Q: A phenylalanine sits in a loop of the target, bis(5'-nucleosyl)-tetraphosphatase [asymmetrical] from Bacillota, at the site facing an 80-residue minibinder.

The target sequence is: MKKEKSCGAIVYRLDGDNILVLMVKHINGGHWSFPKGHVEQNETEAQTAKREIMEETGINVEIDTRFKEKVTYSPKKDVLKDVIFFAAKTEEKEYIRQQEEISKIEWVNLTDAEKKVAFENDRMMIKNFIKYITNHAEYERNI

The starting binder is: NLLEEIKMKNIDKVIEKMREVIADELPEAPKETQEEMLAEIKERLLDSDLIDFDSLLMMAYATREELAKKYRKAQAAANQ

Predicted structure:
Amino acid sequence: MKKEKSCGAIVYRLDGDNILVLMVKHINGGHWSFPKGHVEQNETEAQTAKREIMEETGINVEIDTRFKEKVTYSPKKDVLKDVIFFAAKTEEKEYIRQQEEISKIEWVNLTDAEKKVAFENDRMMIKNFIKYITNHAEYERNI
Amino acid sequence: NLLEEIKMKNIDKVIEKMREVIADELPEAPKETQEEMLAEIKERLLDSDLIDFDSLLMMAYATREELAKKYRKAQAAANQ
């Protein structure tokens, strides 16, 4: 059994009454998702997420580990892949797309994010993120 | 049995999704070529031991990318 692990985060910002999440389309994937990449030697999961977000989008964030979603799937026999997603609040609106790996980046209204993802696990993760963010005082202060 | 029925239903859903993806990303490919790609993807999904929708969909996306690269390489060679 071979194991693979990637880490990323739902990067979000507040825009009036809206919550915008940063979504990417990887060149080799063809589907919308969140910034993420493989864990490197000597990295924690949070360090991986921070590094990959900076590399792919140019945004430097602090990782909020109070939100943590793990999705596991088997892309082929004898391989398990875990993808760990945290949350990361940012005030930064501007991004710099890593042209070698990322074909598109978009700030997406959280209310539209479920429709944009292809995978059922990503939709469930978004639902859990909505519950997480609505239970925090910071979200309520912007209403 | 029940697991085989679940897998076949998931494969049907995955193939219909891939039909849309391929049509959007390779509109220049003839319809027959797009159907051949879908048939190859379906064969690989059937040959796998995967059952759940997301694992099958991930394999389908990866296979699609492989086939699209082969198609574009073949088109480049034919135009020389």

How are changes to the binder judged?

A: Structures and outcomes alike are computed, not measured, with each effect inferred from how a model rates the predicted interface. Each step is compared with the reference, the best design so far.

Q: The first step changes the binder's phenylalanine 53 to lysine and methionine 58 to glutamine. What happens?

A: Both sit in helix 3, Phe53 against the target's Glu120 and Met58 against its Tyr73 and Phe119. Predicted affinity decreases, and no reliable pose emerges. A polar glutamine may suit those aromatic rings less well than methionine.

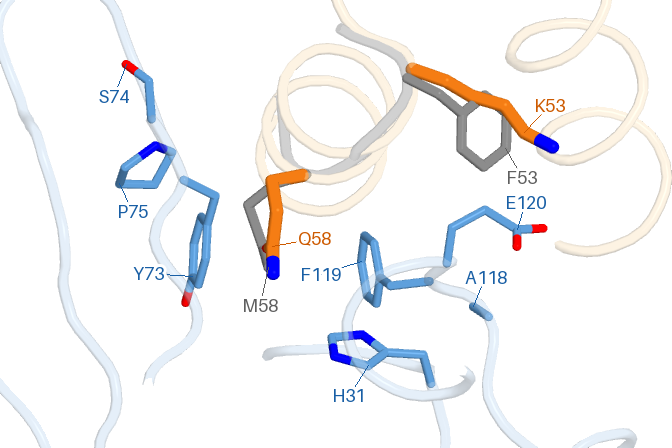
Phenylalanine 53 to lysine and methionine 58 to glutamine near the target's Tyr73, Phe119 and Glu120, with old side chains gray, new ones orange and target residues blue. Here and below, any dashes link polar atoms that lie close in one sampled model; the discussion ignores those that don't recur across predictions.

Q: What about glutamate 25 to threonine, aspartate 49 to methionine and glutamate 65 to threonine?

A: Glu25 in helix 1 and Asp49 in a loop graze the target's Gly30 and Lys77, respectively, while Glu65 in helix 3 rests on its Asn28. The combination is computed to be unfavorable. With the pose uncertain, the cause is too.

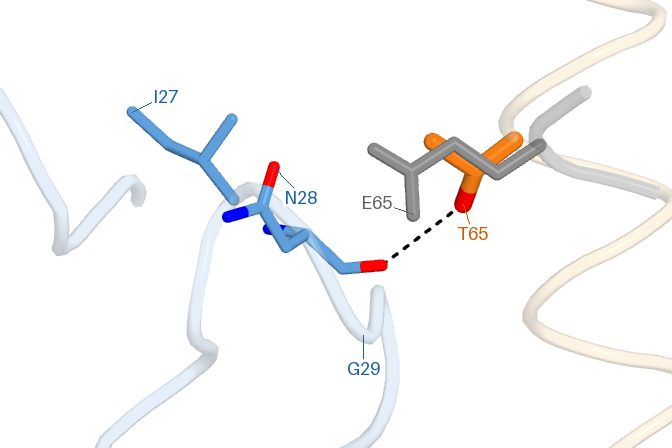
Glutamate 65 to threonine beside the target's Asn28.

Q: And aspartate 54 to glutamate, serine 55 to alanine and methionine 58 to lysine?

A: Asp54, in helix 3, hydrogen-bonds to the backbone of the target's Glu120 and Asn121, and Ser55 to that of its Ser74. Met58 covers the aromatic pair. Predicted affinity decreases sharply, leaving no dependable pose. Losing serine's hydroxyl or putting a charge against the rings could be responsible.

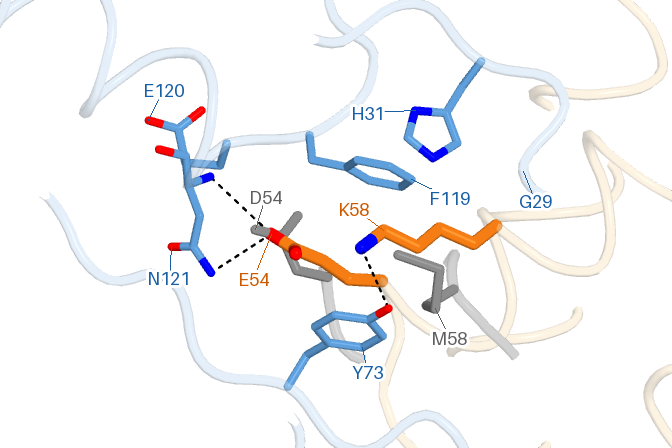
Aspartate 54 to glutamate and methionine 58 to lysine near the target's Tyr73, Phe119 and Glu120.

Q: Next come lysine 17 to asparagine, aspartate 54 to arginine and glutamate 65 to lysine.

A: Lys17 brushes the target's Ala118, Asp54 bonds to its backbone, and Glu65 meets its Asn28. This is predicted to be very damaging, and the binder has no clear placement. Backbone NH groups at the start of a helix, as at the target's Glu120 and Asn121, generally welcome a carboxylate, which arginine cannot supply.

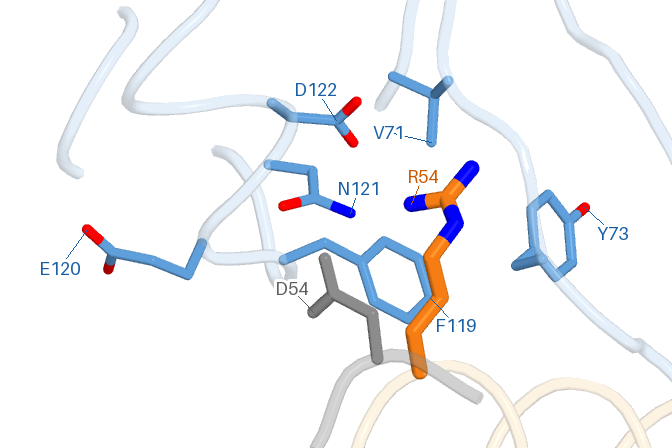
Aspartate 54 to arginine near the target's Phe119, Glu120 and Asn121.

Q: How do leucine 50 to lysine, arginine 64 to isoleucine and glutamate 65 to leucine fare?

A: Leu50 lies against the target's Ser74, Arg64 skims its Gly29 and Gly30, and Glu65 touches its Asn28. Predicted affinity decreases. Leu65 still meets Asn28, but Lys50 hardly reaches Ser74 and Ile64 has no lasting contact. The binder's Ser55 also loses its hydrogen bond, suggesting a looser fit.

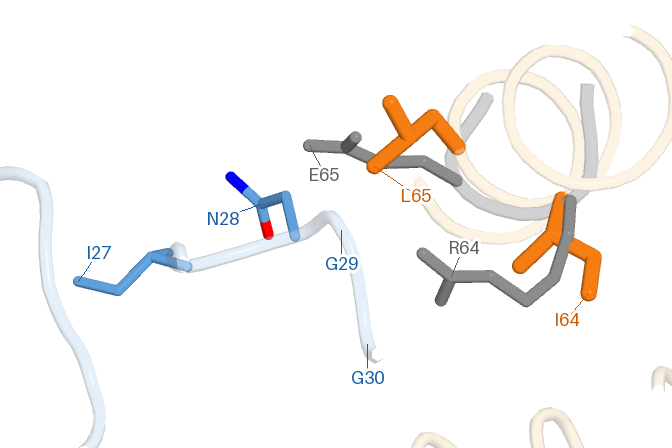
Arginine 64 to isoleucine and glutamate 65 to leucine by the target's Asn28, Gly29 and Gly30.

Q: What of phenylalanine 53 to tyrosine with methionine 58 to tyrosine?

A: Phe53 leans on the target's Glu120, and Met58 on its Tyr73 and Phe119. The pair is predicted to be tolerated, with no real gain, so the reference stays. Both tyrosines keep those contacts, and Tyr58 adds the target's Pro75. A ring apparently fits where methionine does.

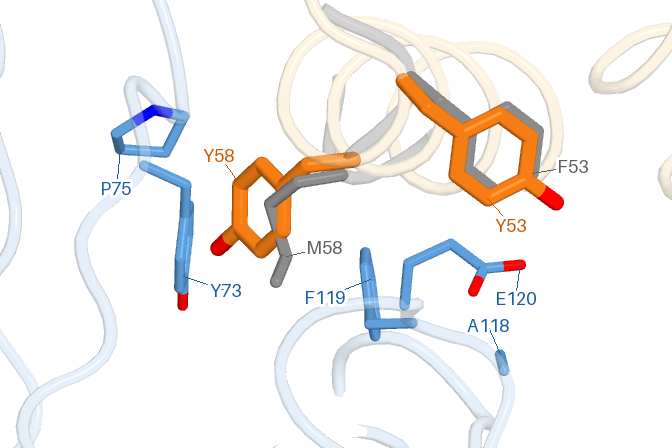
Tyrosines replacing Phe53 and Met58 near the target's Tyr73, Pro75, Phe119 and Glu120.

Q: And phenylalanine 53 to tyrosine with tyrosine 61 to histidine and glutamate 65 to valine?

A: Phe53 and Glu65 touch the target's Glu120 and Asn28, while Tyr61 in helix 3 nestles against its His31, Ala118 and Phe119. The set is computed to be strongly unfavorable, without a settled pose. Since Tyr53 appears in the tolerated pair, suspicion falls on the smaller ring at 61 or the valine.

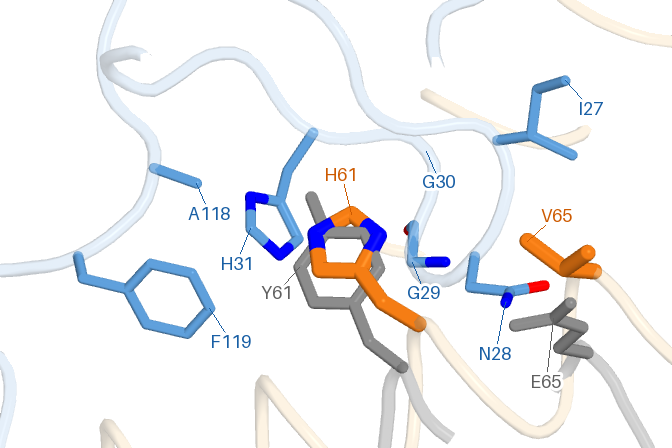
Tyrosine 61 to histidine and glutamate 65 to valine near the target's Asn28, His31 and Phe119.

Q: Consider glutamate 25 to lysine and glutamate 65 to glycine.

A: Both face one target loop, Glu25 just reaching Gly30 and Glu65 resting on Asn28. Predicted affinity decreases, and the pose becomes uncertain. Glycine removes the side chain and may weaken helix 3.

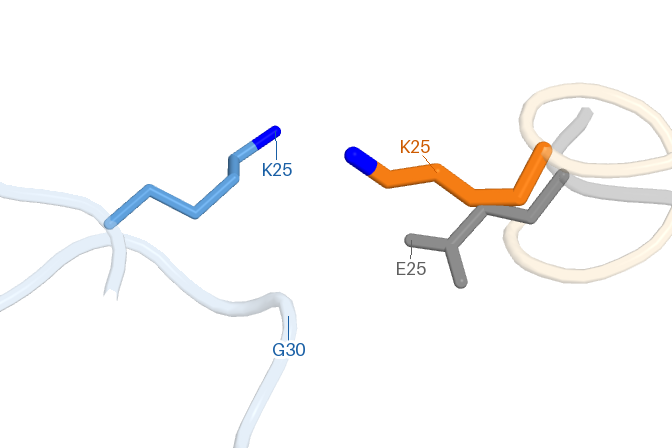
The binder's glutamate 25 to lysine near the target's Lys25 and Gly30.

Q: What about glutamate 25 to asparagine, aspartate 52 to serine and aspartate 54 to glutamate?

A: Glu25 grazes the target's Gly30, and the loop residue Asp52 has no steady partner. Asp54 bonds to the target's backbone but sits near the like charge of its Glu120. Predicted affinity increases greatly, and this becomes the reference.

Asn25 hydrogen-bonds to the backbone of the target's Ile27, while Ser52 stays free. Glu54 keeps the backbone bonds without the close like charge, perhaps through its longer reach. The binder's Asp47 gains a salt bridge to the target's Lys77, although Phe53 and Ser55 lose contacts. No single change can be credited.

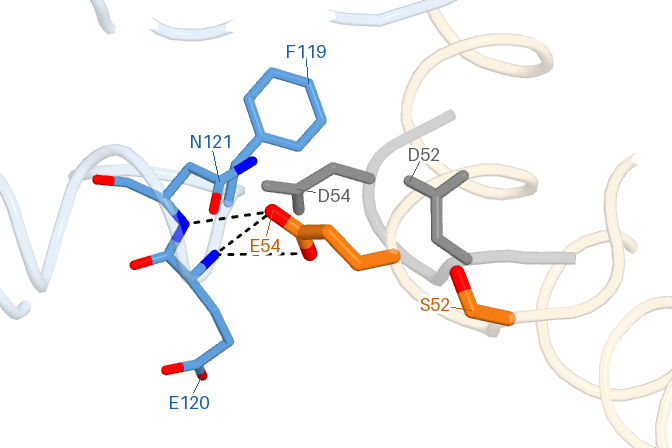
Aspartate 54 to glutamate and aspartate 52 to serine, with the target's Phe119, Glu120 and Asn121.

Q: From there, what do glutamate 20 to aspartate and tyrosine 71 to glutamate do?

A: Neither Glu20 in helix 1 nor Tyr71 in helix 3 steadily touches the target. The step is predicted to be highly damaging, with no trustworthy pose. Contacts do not explain this, though the binder's own fold may suffer.

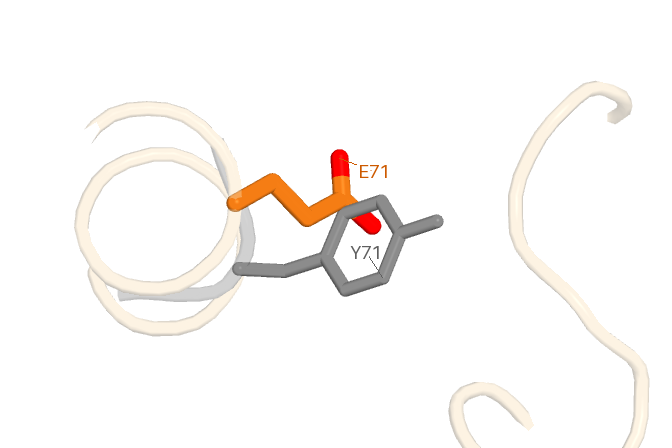
Tyrosine 71 to glutamate, overlaid on the reference pose, with no target residue nearby.

Q: And asparagine 25 to aspartate with tyrosine 61 to lysine?

A: Asn25 bonds to the target's Ile27 backbone, and Tyr61 lies against its His31, Ala118 and Phe119. Predicted affinity decreases steeply, and no firm pose remains. Aspartate lacks asparagine's hydrogen-bond donor, and lysine lacks a flat ring, so either could matter.

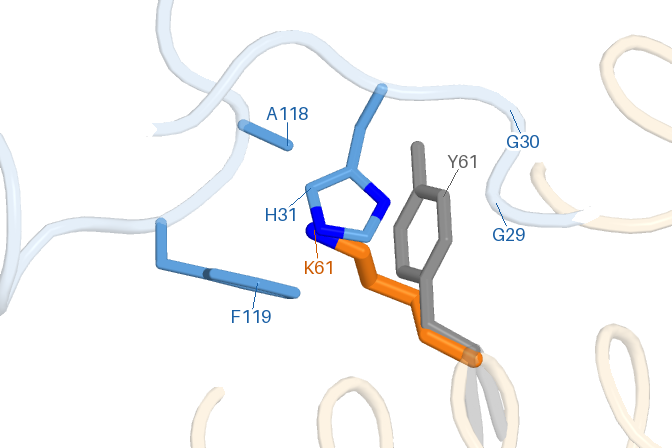
Tyrosine 61 to lysine, overlaid on the reference pose, near the target's His31, Ala118 and Phe119.

Q: Then asparagine 25 to tryptophan, glutamate 65 to aspartate and lysine 69 to arginine?

A: All face the same target loop: Asn25 at Ile27, Glu65 at Asn28 and Gly29, and Lys69 lightly at Asn28. The result is computed to be very unfavorable, with the placement unresolved. Tryptophan may crowd the loop, or aspartate may fall short of it.

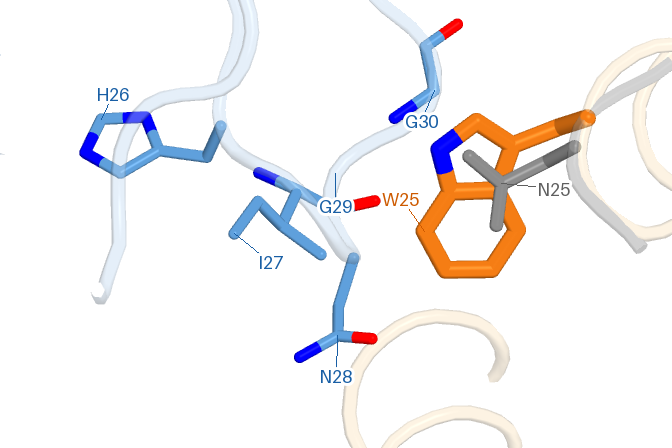
Asparagine 25 to tryptophan, overlaid on the reference pose, beside the target's Ile27 and Asn28.

Q: What about aspartate 47 to glutamate and glutamate 54 to aspartate?

A: Asp47 in helix 2 pairs with the target's Lys77, and Glu54 bonds to its Glu120 and Asn121 backbone. The swap is predicted to be severely damaging and yields no convincing pose. Both charges are preserved, so side-chain length probably matters at one or both positions.

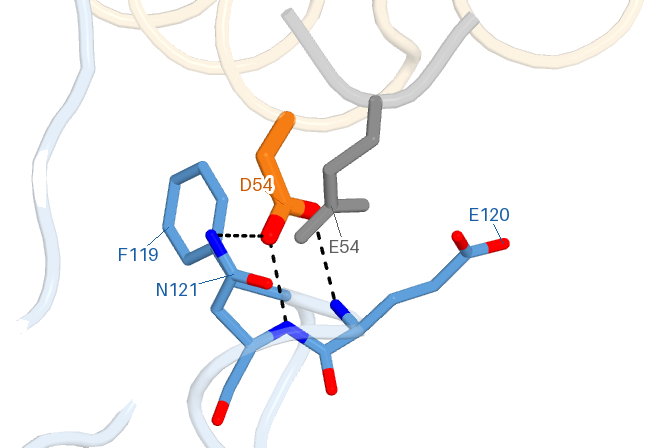
Glutamate 54 to aspartate near the target's Phe119, Glu120 and Asn121.

Q: And leucine 50 to phenylalanine with tyrosine 61 to asparagine?

A: Leu50 now only brushes the target's Ser74, while Tyr61 covers its His31, Ala118 and Phe119. Predicted affinity decreases greatly, and the pose is in doubt. Small, polar asparagine probably cannot fill the ring's place.

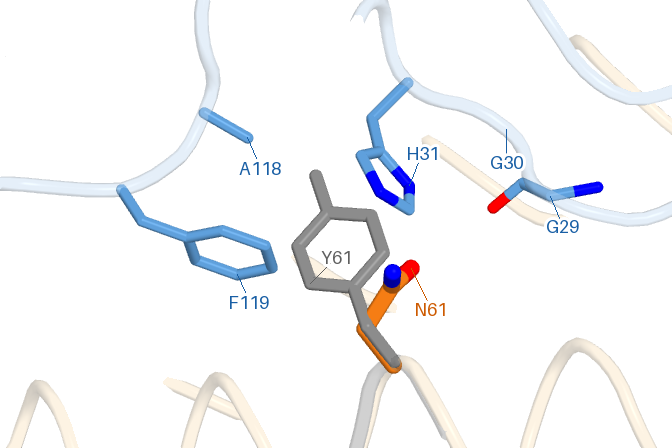
Tyrosine 61 to asparagine, overlaid on the reference pose, near the target's His31 and Phe119.

Q: How about tyrosine 61 to isoleucine, alanine 62 to aspartate and arginine 64 to isoleucine?

A: Tyr61 occupies that same patch, Ala62 touches the target's Pro75, and Arg64 now bonds to its Asn28 and Gly29 backbone. This is computed to be strongly unfavorable. Ile61 keeps His31 and Phe119 but loses Ala118, and Ile64 only skims the loop. Asp62 gains a hydrogen bond to the target's Tyr73, which may not repay placing a charge against rings.

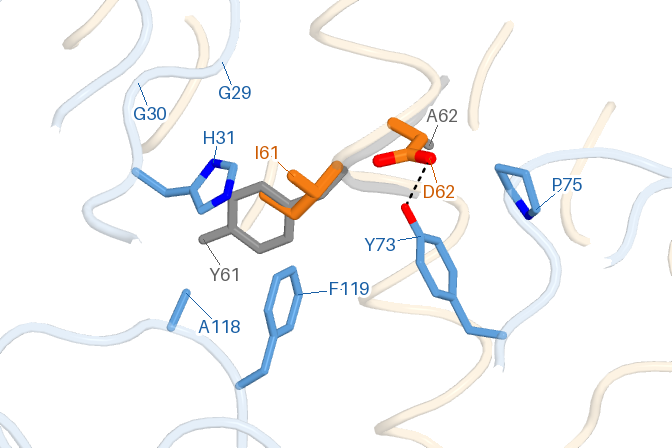
Tyrosine 61 to isoleucine and alanine 62 to aspartate near the target's His31, Tyr73, Pro75 and Phe119.

Q: What follows from methionine 58 to tyrosine and arginine 64 to leucine?

A: Met58 lies on the target's Tyr73 and Phe119, and Arg64 bonds to its Asn28 and Gly29 backbone. The pair is predicted to be advantageous and becomes the reference.

Tyr58 keeps the aromatic packing and hydrogen-bonds to the target's Asn121, a bond absent from the earlier Tyr58 variant and a plausible source of the gain. Leu64 gives up arginine's bonds and Asn25 loses its own, so neither seems essential. The binder's Tyr61 and Ala68 gain contacts with the target's Gly30 and Asn28, respectively.

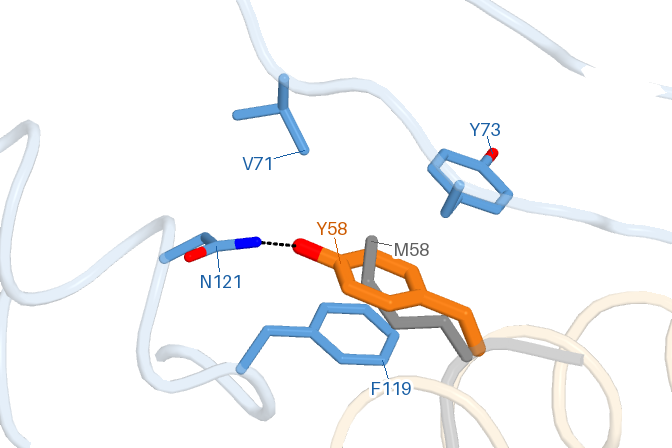
Methionine 58 to tyrosine among the target's Val71, Tyr73, Phe119 and Asn121.

Q: And glutamate 32 to serine with phenylalanine 53 to lysine?

A: Neither Glu32 in helix 2 nor Phe53 has a steady target contact now. Predicted affinity is essentially unchanged, and the reference stays. The replacements also stay clear, which probably explains the tolerance, although Tyr61 loses the target's Gly30.

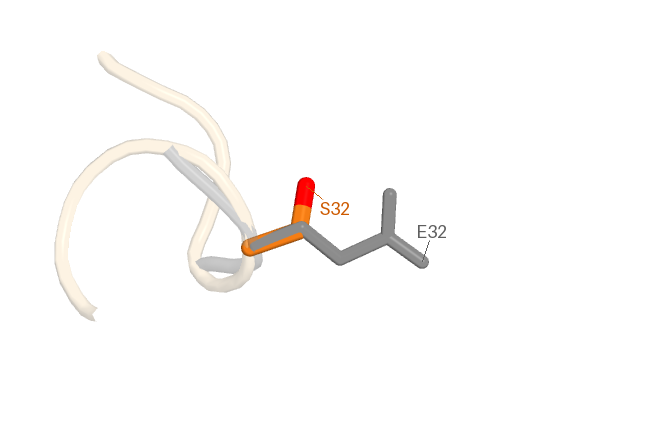
Glutamate 32 to serine, with no target residue nearby.

Q: What about methionine 8 to leucine and aspartate 12 to glutamate?

A: Both lie in helix 1, without lasting target contacts. They are predicted to be tolerated but are not carried forward. These conservative replacements remain off the interface.

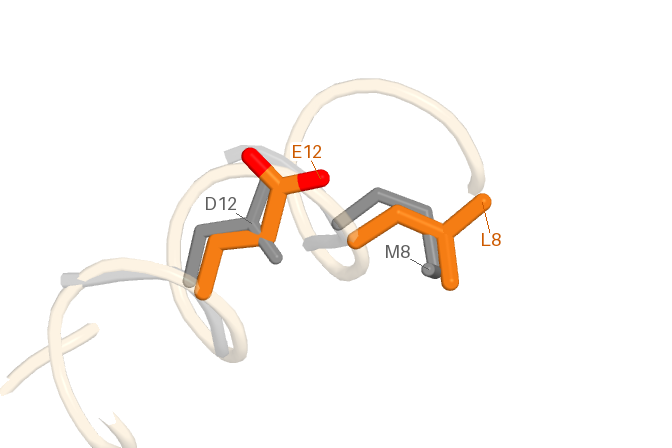
Methionine 8 to leucine and aspartate 12 to glutamate, with no target residue nearby.

Q: And glutamate 65 to aspartate, alanine 68 to glycine and arginine 72 to isoleucine?

A: Along helix 3, Glu65 and Ala68 rest on the target's Asn28, while Arg72 hydrogen-bonds to it and to the Ile27 backbone. Predicted affinity decreases sharply. All three replacements merely graze Asn28, suggesting that shorter side chains cannot hold this loop.

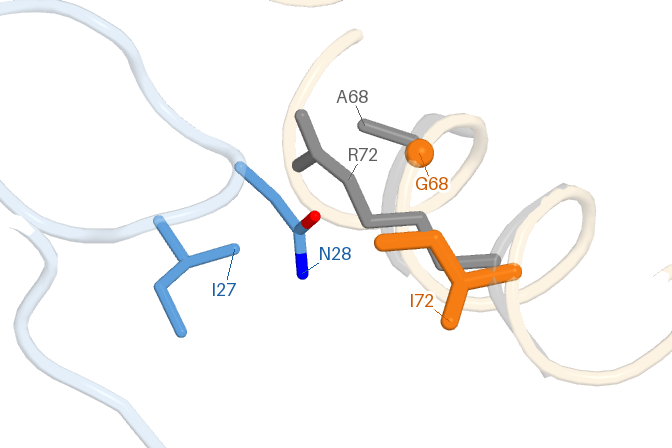
Arginine 72 to isoleucine and alanine 68 to glycine beside the target's Ile27 and Asn28.

Q: Which design is best overall?

A: The one carrying Asn25, Ser52, Glu54, Tyr58 and Leu64. Its predicted affinity is far above the start's, and its interface is modelled with confidence.

Its sequence is: NLLEEIKMKNIDKVIEKMREVIADNLPEAPKETQEEMLAEIKERLLDSDLISFESLLYMAYATLEELAKKYRKAQAAANQ

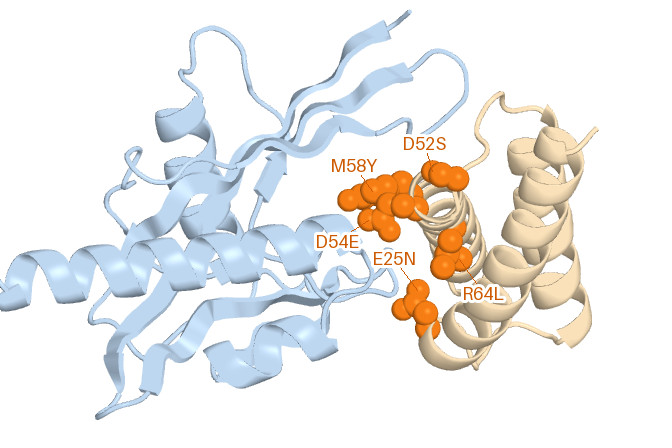
The final complex, target pale blue and binder pale orange, with side chains that differ from the start as orange spheres.

Q: What does this target want from a binder?

A: The predictions favor a helix laid across the target's Phe119. On the binder, they favor glutamate at 54 for the Glu120 and Asn121 backbone, tyrosine at 58 for Tyr73, Phe119 and Asn121, and tyrosine at 61 for His31, Ala118 and Phe119. Around that core, nonpolar Leu57 meets the target's Phe119, Met59 and Ala62 meet its Pro75, and Asp47 pairs with its Lys77. The binder's Glu65, Ala68 and Arg72 hold the target's Asn28 loop.

The predictions disfavor replacing Tyr61 or Glu65, putting lysine or glutamine at 58 or arginine at 54, and shortening the side chains facing Asn28. Because the changes come in groups, each of these preferences remains an inference.